# Reading a minibinder's interface with a bacterial cyclase

The starting design is a 92-residue minibinder that rests helices 4 and 5 against its target, a bacterial cyclase. Its C-terminal loop reaches the target's strands, and helix 1 adds further contacts.

Target sequence: MNRTIIVARIQPDAERAVANVFAASDATSLPRDLGVRHRALYSLQDIYLHVIDFDEDPGVAMRKAVKLPGFRQISEELKPFIKPYDEQRWRTPQDAVANQFYRWSATER

Starting design: SRERRERVEALAEAFRRRGIPEEDIARLRRLGEEPSPPGDEALARAIVAVAERHRGTFSPRDRIMVEVLEDLARDRKPLEDYLFYFSPSFFI

The predicted pose of the binder on its target:
């Protein structure tokens, strides 16, 4: 399971609208087409965190996503609500991806 | 359109920040001023050619971008798909 965390800004009171966009999209074949197994959305004030677990390498999913009309559609629908974390620095999707710098897992006994 | 022009500028700036020479940047901007659709194929080809020519300049993290552009060229995708990658709305 490959986890990606996307960091952005969410507009005030937009959580329900954003959740509705993803709920509608997740009811289609799009999550299967991109290999998405789990999705969770978090906000803290204006900070948006999008946690995605992929079946395979997130780079593979990104290469597919750029070509999928369904992904483009949700990207357009989210546009009023989600903005880059740093508009002056953002140029590609990789600029929004959090860097994992530690991981630990408990072993089952 | 204005959005198309903005995305071409975002792409150009992304390349400049990563060390692409100004002459290549100027060429991409010039091609972005051409009428659409007639100029779209030339711009898409130039984007891929510049990225491939300067592949070694990109950090490992940025090479995903080059791979995306190469995939789009291989699949003969329209310019809009190339520019979408540089749109701030491109994310999940």
């Amino acid at each position: 399971m490959n986890r990606t965390i996307i960091v952005a800004r969410i507009q005030p009171d937009a959580e329900r609208a954003v959740a509705n966009v993803f709920a509608a999209s997740d009811a289609t074949s799009l999550p299967r087409d991109l290999g998405v197994r789990h999705r969770a959305l978090y906000s803290l004030q204006d900070i948006y965190l999008h946690v995605i677990d992929f079946d395979e390498d997130p780079g593979v999913a990104m290469r597919k996503a750029v070509k999928l009309p369904g992904f483009r559609q949700i990207s357009e629908e989210l546009k009023p609500f989600i903005k880059p974390y740093d508009e002056q620095r953002w140029r590609t999707p990789q600029d929004a991806v959090a860097n994992q710098f530690y991981r630990w897992s408990a072993t089952e006994r | 359109s204005r959005e198309r022009r903005e995305r071409v500028e975002a792409l150009a700036e992304a390349f400049r920040r990563r060390g692409i020479p100004e002459e290549d940047i100027a060429r991409l901007r010039r091609l972005g001023e051409e009428p659409s659709p007639p100029g779209d194929e030339a711009l898409a080809r130039a984007i891929v050619a510049v990225a491939e020519r300067h592949r070694g300049t990109f950090s490992p993290r940025d090479r995903i971008m080059v791979e995306v552009l190469e995939d789009l060229a291989r699949d003969r995708k329209p310019l809009e798909d190339y520019l979408f990658y540089f749109s701030p709305s491109f994310f999940i």

All structures and shifts in binding described here come from computation, and none has been checked by experiment. Each round alters the incumbent, the best design so far, and is compared with it.

## Helix 4 and the C-terminal loop

In round 1, D71Q replaces a helix 4 aspartate that forms a salt bridge with target R63. How does this alter the interaction?

The predicted interaction is essentially unaltered, so the incumbent stays. Glutamine packs against R63 without a charge pair, which suggests that this salt bridge is dispensable.

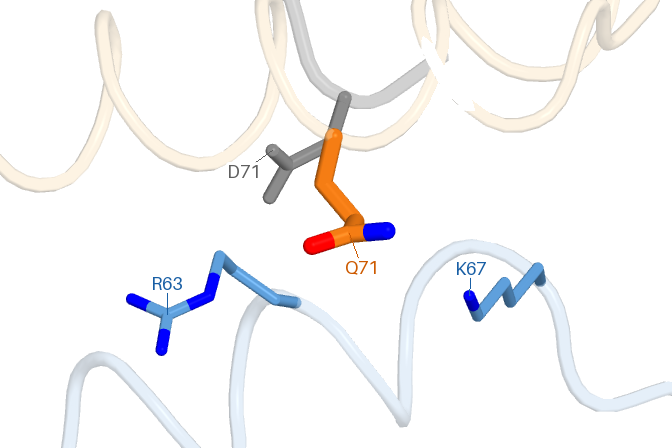
D71Q, with the old side chain in gray, the new one in orange, and target R63 and K67 in blue. Here and below, any dashes link polar atoms that lie close in one sampled model; only those that persist from model to model count as bonds in the text.

Round 2, D71Y+F91E, changes the same aspartate along with loop residue F91, which lies against target I6 and I82. How does this variant fare?

It is predicted to fare worse and is dropped. The model cannot place it reliably, so its contacts are unknown. A charge among hydrophobic side chains is a plausible cost, but the tyrosine may also contribute.

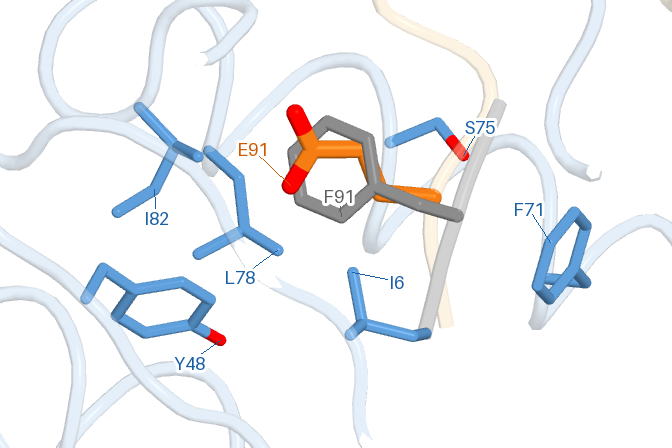
F91E, shown with target I6, Y48, F71, S75, L78 and I82.

In round 3, P88G removes a loop proline that rests on target P84 and W90. Is that a gain, a loss or neutral for binding?

The prediction is neutral, and the incumbent keeps its proline. Glycine gives up the packing, but binder G88 and F86 form backbone hydrogen bonds with target R91, which may compensate.

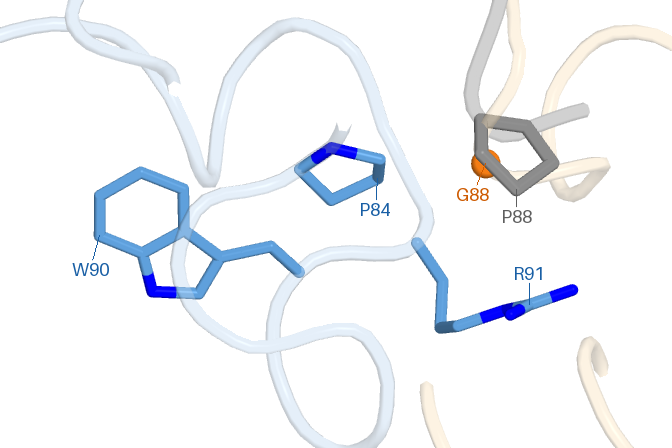
P88G beside target P84, W90 and R91.

Round 4, D75Y, replaces a helix 4 aspartate whose charge pairs with target K67. Does it do anything to binding?

Not really: computed binding is about the same, and the change is not kept. Tyrosine only grazes K67, while binder D71 picks up a salt bridge to that lysine, perhaps covering the loss.

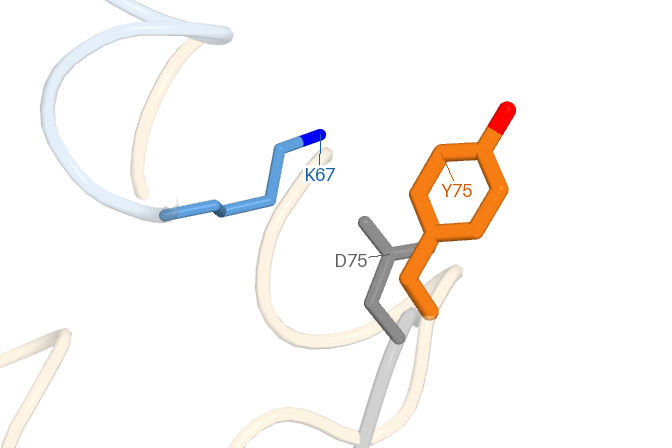
D75Y next to target K67.

In round 5, R61M replaces a helix 4 arginine that hydrogen-bonds to the target backbone at Q94 and V97. What is its effect?

The modelled effect is neutral, so arginine stays. Methionine leans on Q94, and binder F91 gains packing against target T4 and V97. The arginine's hydrogen bonds appear replaceable.

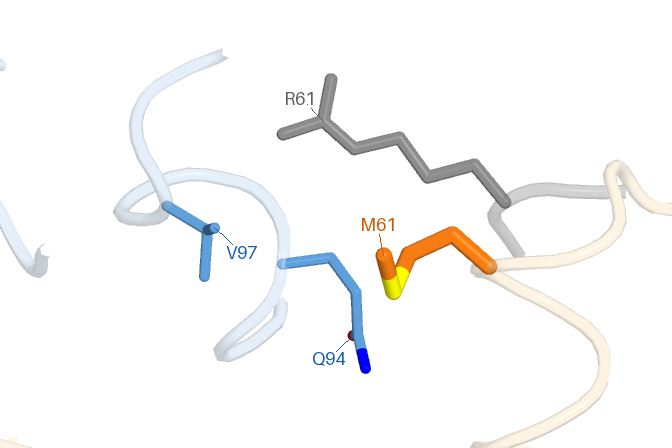
R61M near target Q94 and V97.

Round 6 is Y85Q+F91R. Binder Y85, in helix 5, contacts target M62, T92 and P93, while F91 meets target I6 and I82. Would the pair hurt the binder's grip?

Yes, predicted binding is far weaker, and the variant is discarded. No dependable bound arrangement emerges. Polar side chains probably cannot replace these aromatic rings on a largely hydrophobic surface, though neither change is tested alone.

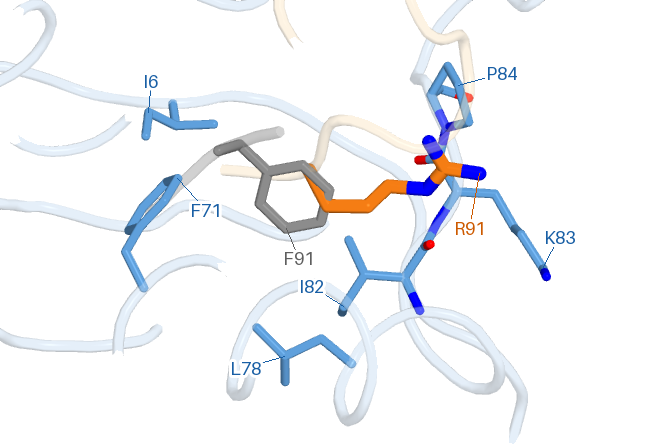
F91R, overlaid on the earlier design's pose, with target I6, F71, L78, I82, K83 and P84.

In round 7, D71S puts serine in place of the aspartate paired with target R63. What happens to the interaction?

The predicted interaction is greatly enhanced, and this variant becomes the incumbent. Serine packs against R63 and hydrogen-bonds to target K67. Glutamine also removes the charge without helping, so the benefit more likely comes from serine's small size and well-placed hydroxyl.

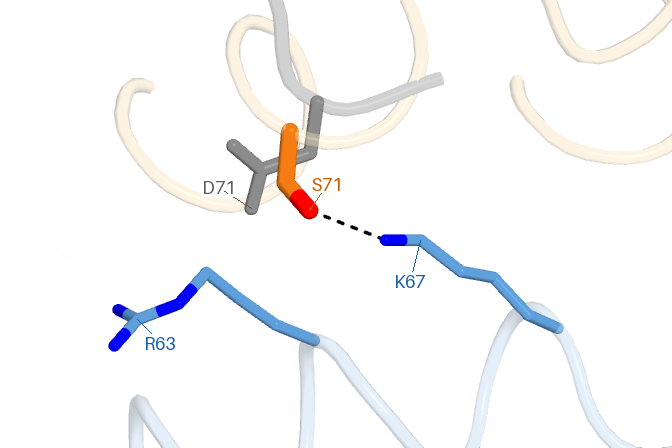
D71S with target R63 and K67.

## Helices 4 and 5 and the binder's tail

Round 8, R61D+I64F, changes the arginine bonded to the backbone of target Q94 and V97, and a helix 4 isoleucine that sits against target G59 and M62. How does it compare with the incumbent?

It fares far worse in the prediction and is set aside. Aspartate scarcely reaches Q94, while phenylalanine contacts G59, M62 and Q94. Because R61M loses the same hydrogen bonds harmlessly, the new negative charge or the bulkier ring is a likelier cause.

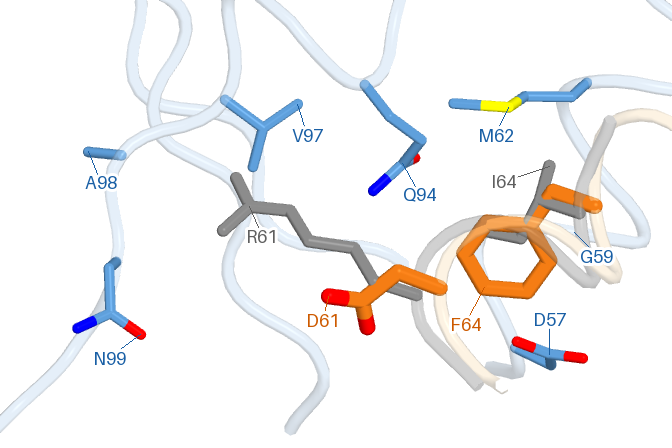
R61D+I64F amid target residues including D57, G59, M62, Q94 and V97.

Round 9 is F84R+S89T. Binder F84, in helix 5, nestles against target V66, F71, R72 and S75. Loop residue S89 hydrogen-bonds to target S75 and touches target K79. Is this a gain, a loss or neutral?

It is a large predicted loss, and neither change is kept. The new arginine sits close to the positive target R72, and binder E80 loses its salt bridge there. Threonine retains the backbone hydrogen bond to S75 but not the side-chain one. Repulsion and lost aromatic packing are plausible causes, although threonine may share the cost.

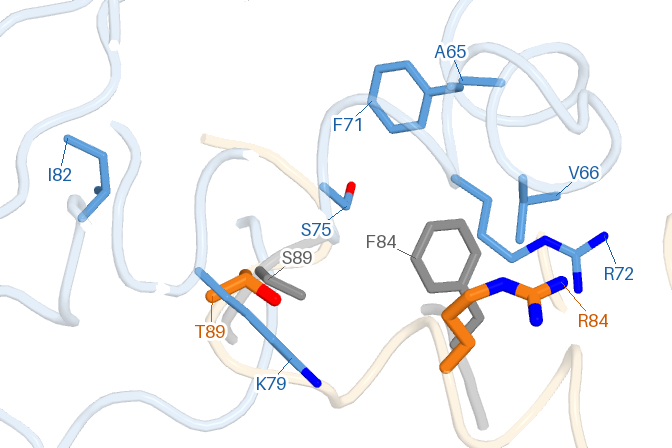
F84R+S89T with target residues including V66, F71, R72, S75 and K79.

In round 10, L72M+D81A alters a helix 4 leucine touching target V66 and K67, and a helix 5 aspartate salt-bridged to target R72. Does binding change at all?

Yes, computed binding weakens sharply, so the incumbent stands. Methionine keeps V66 but loses K67, and alanine hardly meets R72. Giving up both contacts may explain the decline, but their shares cannot be separated.

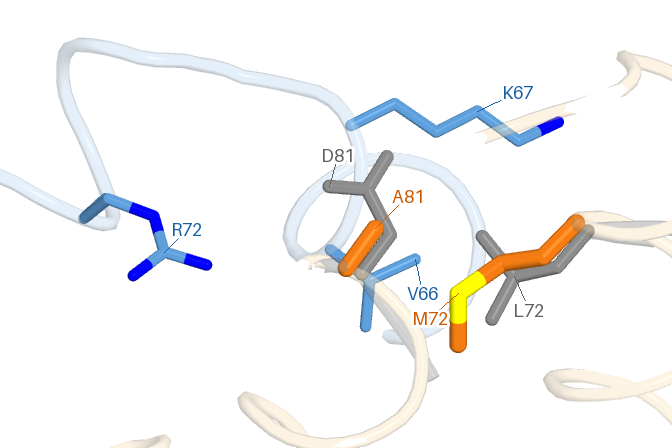
L72M+D81A facing target V66, K67 and R72.

Round 11, D81N+I92V, again replaces the partner of target R72. It also shortens the terminal isoleucine, which packs against target L78 and I82 and makes backbone hydrogen bonds to target Y48 and H50. How would you characterise the effect?

It is favourable: predicted binding improves, and both changes join D71S in the incumbent. Asparagine trades the salt bridge for a hydrogen bond to the backbone of target V66, while valine preserves the isoleucine's contacts. The new bond, an easier terminal fit, or both could be responsible.

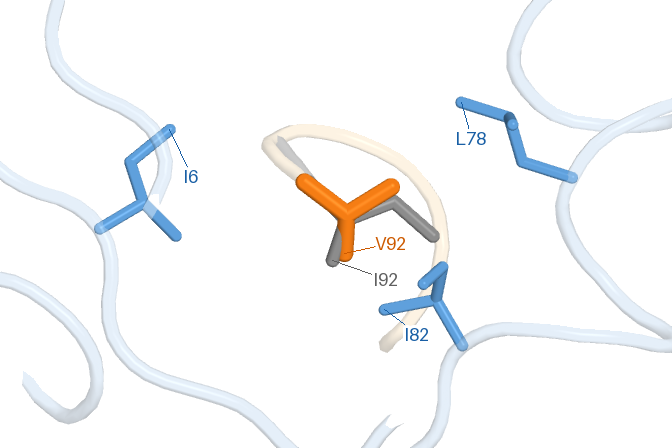
I92V alongside target I6, L78 and I82.

In round 12, R61K substitutes lysine for the arginine that reaches the backbone of target Q94 and V97. Would that loosen the grip?

No, binding is expected to hold steady, and the incumbent is unchanged. Lysine rests against Q94 without those hydrogen bonds, as methionine does, again suggesting that they are not essential.

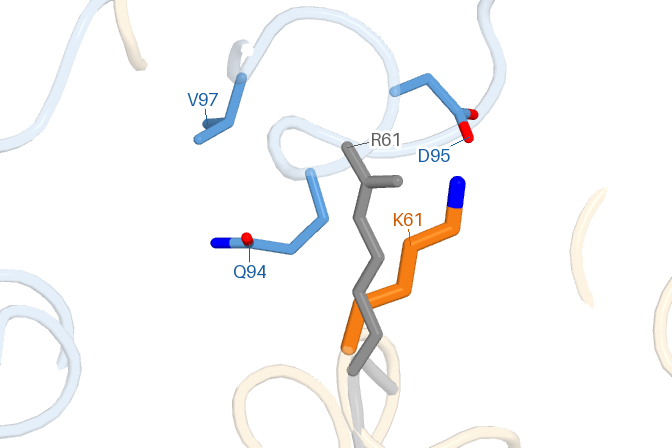
R61K near target Q94, D95 and V97.

## Helix 1 and the aromatic stretch

Round 13, A10D+S87Y, changes a helix 1 alanine that just brushes target R91 and a loop serine in similarly light contact with target W90. How is the interaction affected?

The modelled interaction is diminished, and the pair is dropped. Aspartate finds no consistent partner, and tyrosine only skims target R72 and W90. Binder Y85 loses target M62, and binder F91 loses target T4 and V97. The cost may be indirect, since contacts at the changed sites do not explain it.

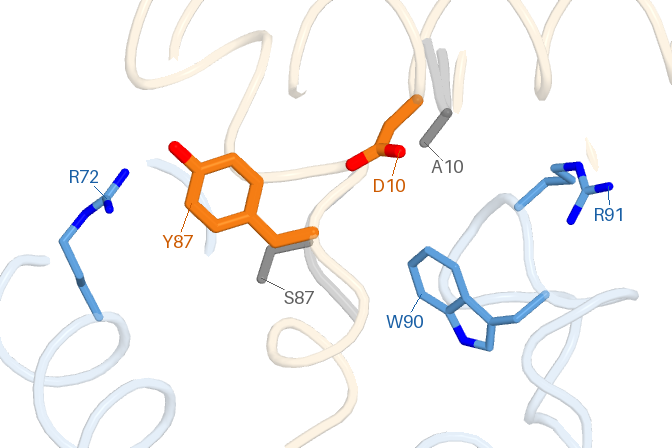
A10D+S87Y with target R72, W90 and R91.

In round 14, A14Q lengthens a helix 1 alanine that lies against target R91. How does this variant fare against the incumbent?

It is predicted to do worse, so alanine stays. Glutamine keeps the packing and adds a hydrogen bond to the R91 backbone, while the binder's aromatic contacts reshuffle. The contacts offer no clear explanation, and an extra hydrogen bond evidently guarantees nothing.

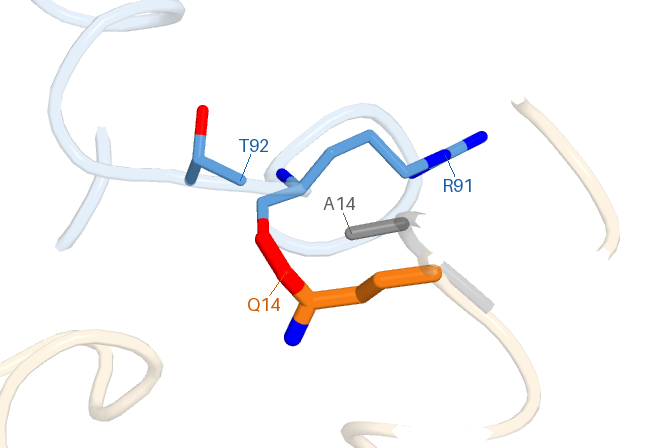
A14Q beside target R91 and T92.

Round 15, F86E+P88M, replaces a helix 5 phenylalanine resting on target T92 and the proline against target P84 and W90. Would you label it gain, loss or neutral?

It is a large computed loss and is not carried forward. The binder shifts, with glutamate only faintly contacting target R91 and T92. Methionine moves onto target M62, V66, F71 and P93, the patch that binder F90 covers in the starting design, and binder F84 and S89 lose contacts. Since P88G is tolerated, methionine's bulk or the ring-to-acid swap is a likelier cause than losing proline.

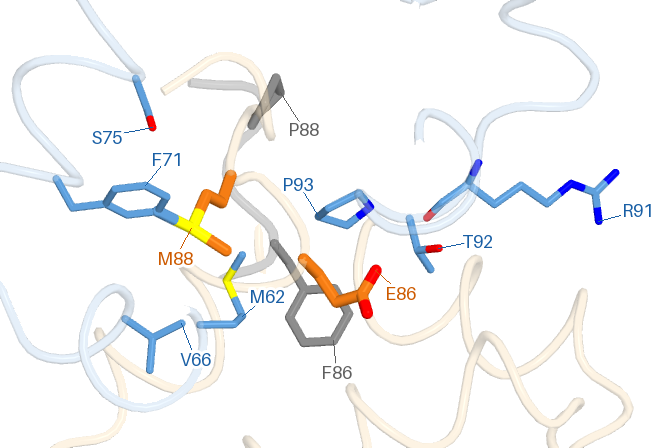
F86E+P88M, with the old binder overlaid on the new pose, among target M62, V66, F71, R91, T92 and P93.

Round 16 is R17A+F84Y. Binder R17, in helix 1, sits near the like charge of target R91, and binder F84 contacts target V66, F71, R72 and S75. Does the pair make any difference?

Yes, it strengthens predicted binding and gives a new incumbent. Alanine makes little contact with R91. Tyrosine keeps the packing on V66, R72 and S75 and hydrogen-bonds to S75, while binder S89 loses its side-chain bond to that residue. Relief of repulsion and the new hydroxyl may both help, but neither is isolated.

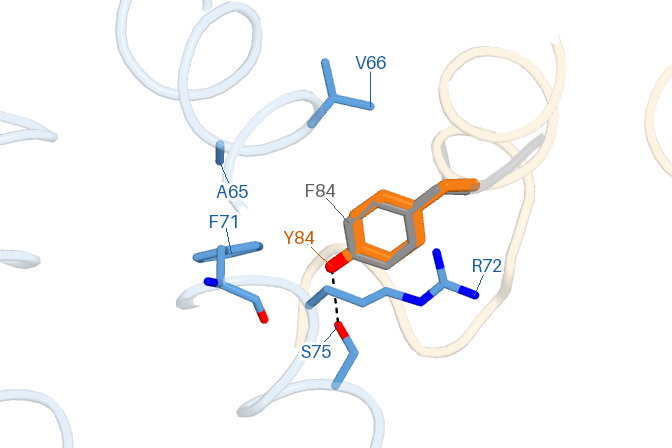
F84Y with target A65, V66, F71, R72 and S75.

## The whole interface

The best design overall carries R17A+D71S+D81N+F84Y+I92V. It is predicted to bind far better than the start, and its interface is modelled with confidence.

Final design: SRERRERVEALAEAFRARGIPEEDIARLRRLGEEPSPPGDEALARAIVAVAERHRGTFSPRDRIMVEVLESLARDRKPLENYLYYFSPSFFV

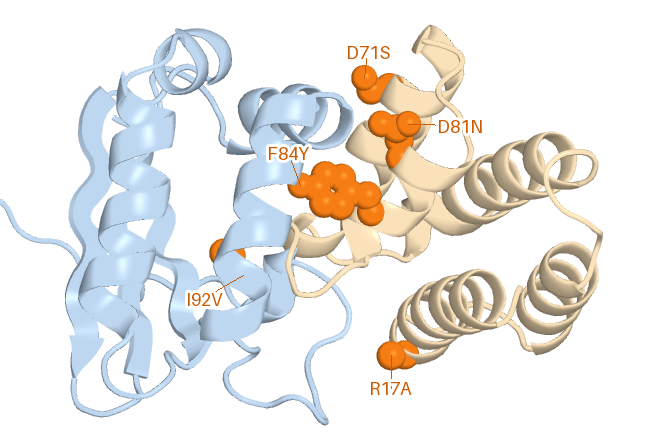
The final complex, with the target in pale blue, the binder in pale orange, and side chains that differ from the start as orange spheres.

The predictions favour an aromatic core. Binder Y84 lies on target V66, R72 and S75, and binder Y85 on target M62 and P93. Binder F90 covers target A65, V66, F71 and P93, while binder F91 reaches target T4, I6, M62 and P93. A compact hydrophobic residue at binder position 92 meets target L78 and I82, with its backbone bonded to target Y48 and H50.

Around that core, they favour short, neutral hydrogen-bonding groups: most clearly serine at binder position 71, facing target K67, and possibly asparagine at 81, facing the target backbone. Binder E67, D75 and E80 retain salt bridges to target R63, K67 and R72, respectively, and binder L72 stays against target V66 and K67. Alanine suits binder position 14, and perhaps 17, beside target R91. Position 61 accepts arginine, lysine or methionine.

The cautions come mostly from paired changes and are therefore tentative. The predictions favour keeping charges out of binder positions 84, 86 and 91, preserving the ring at 85, and avoiding long side chains at 14 and 88 and positive charges close to target R72 or R91.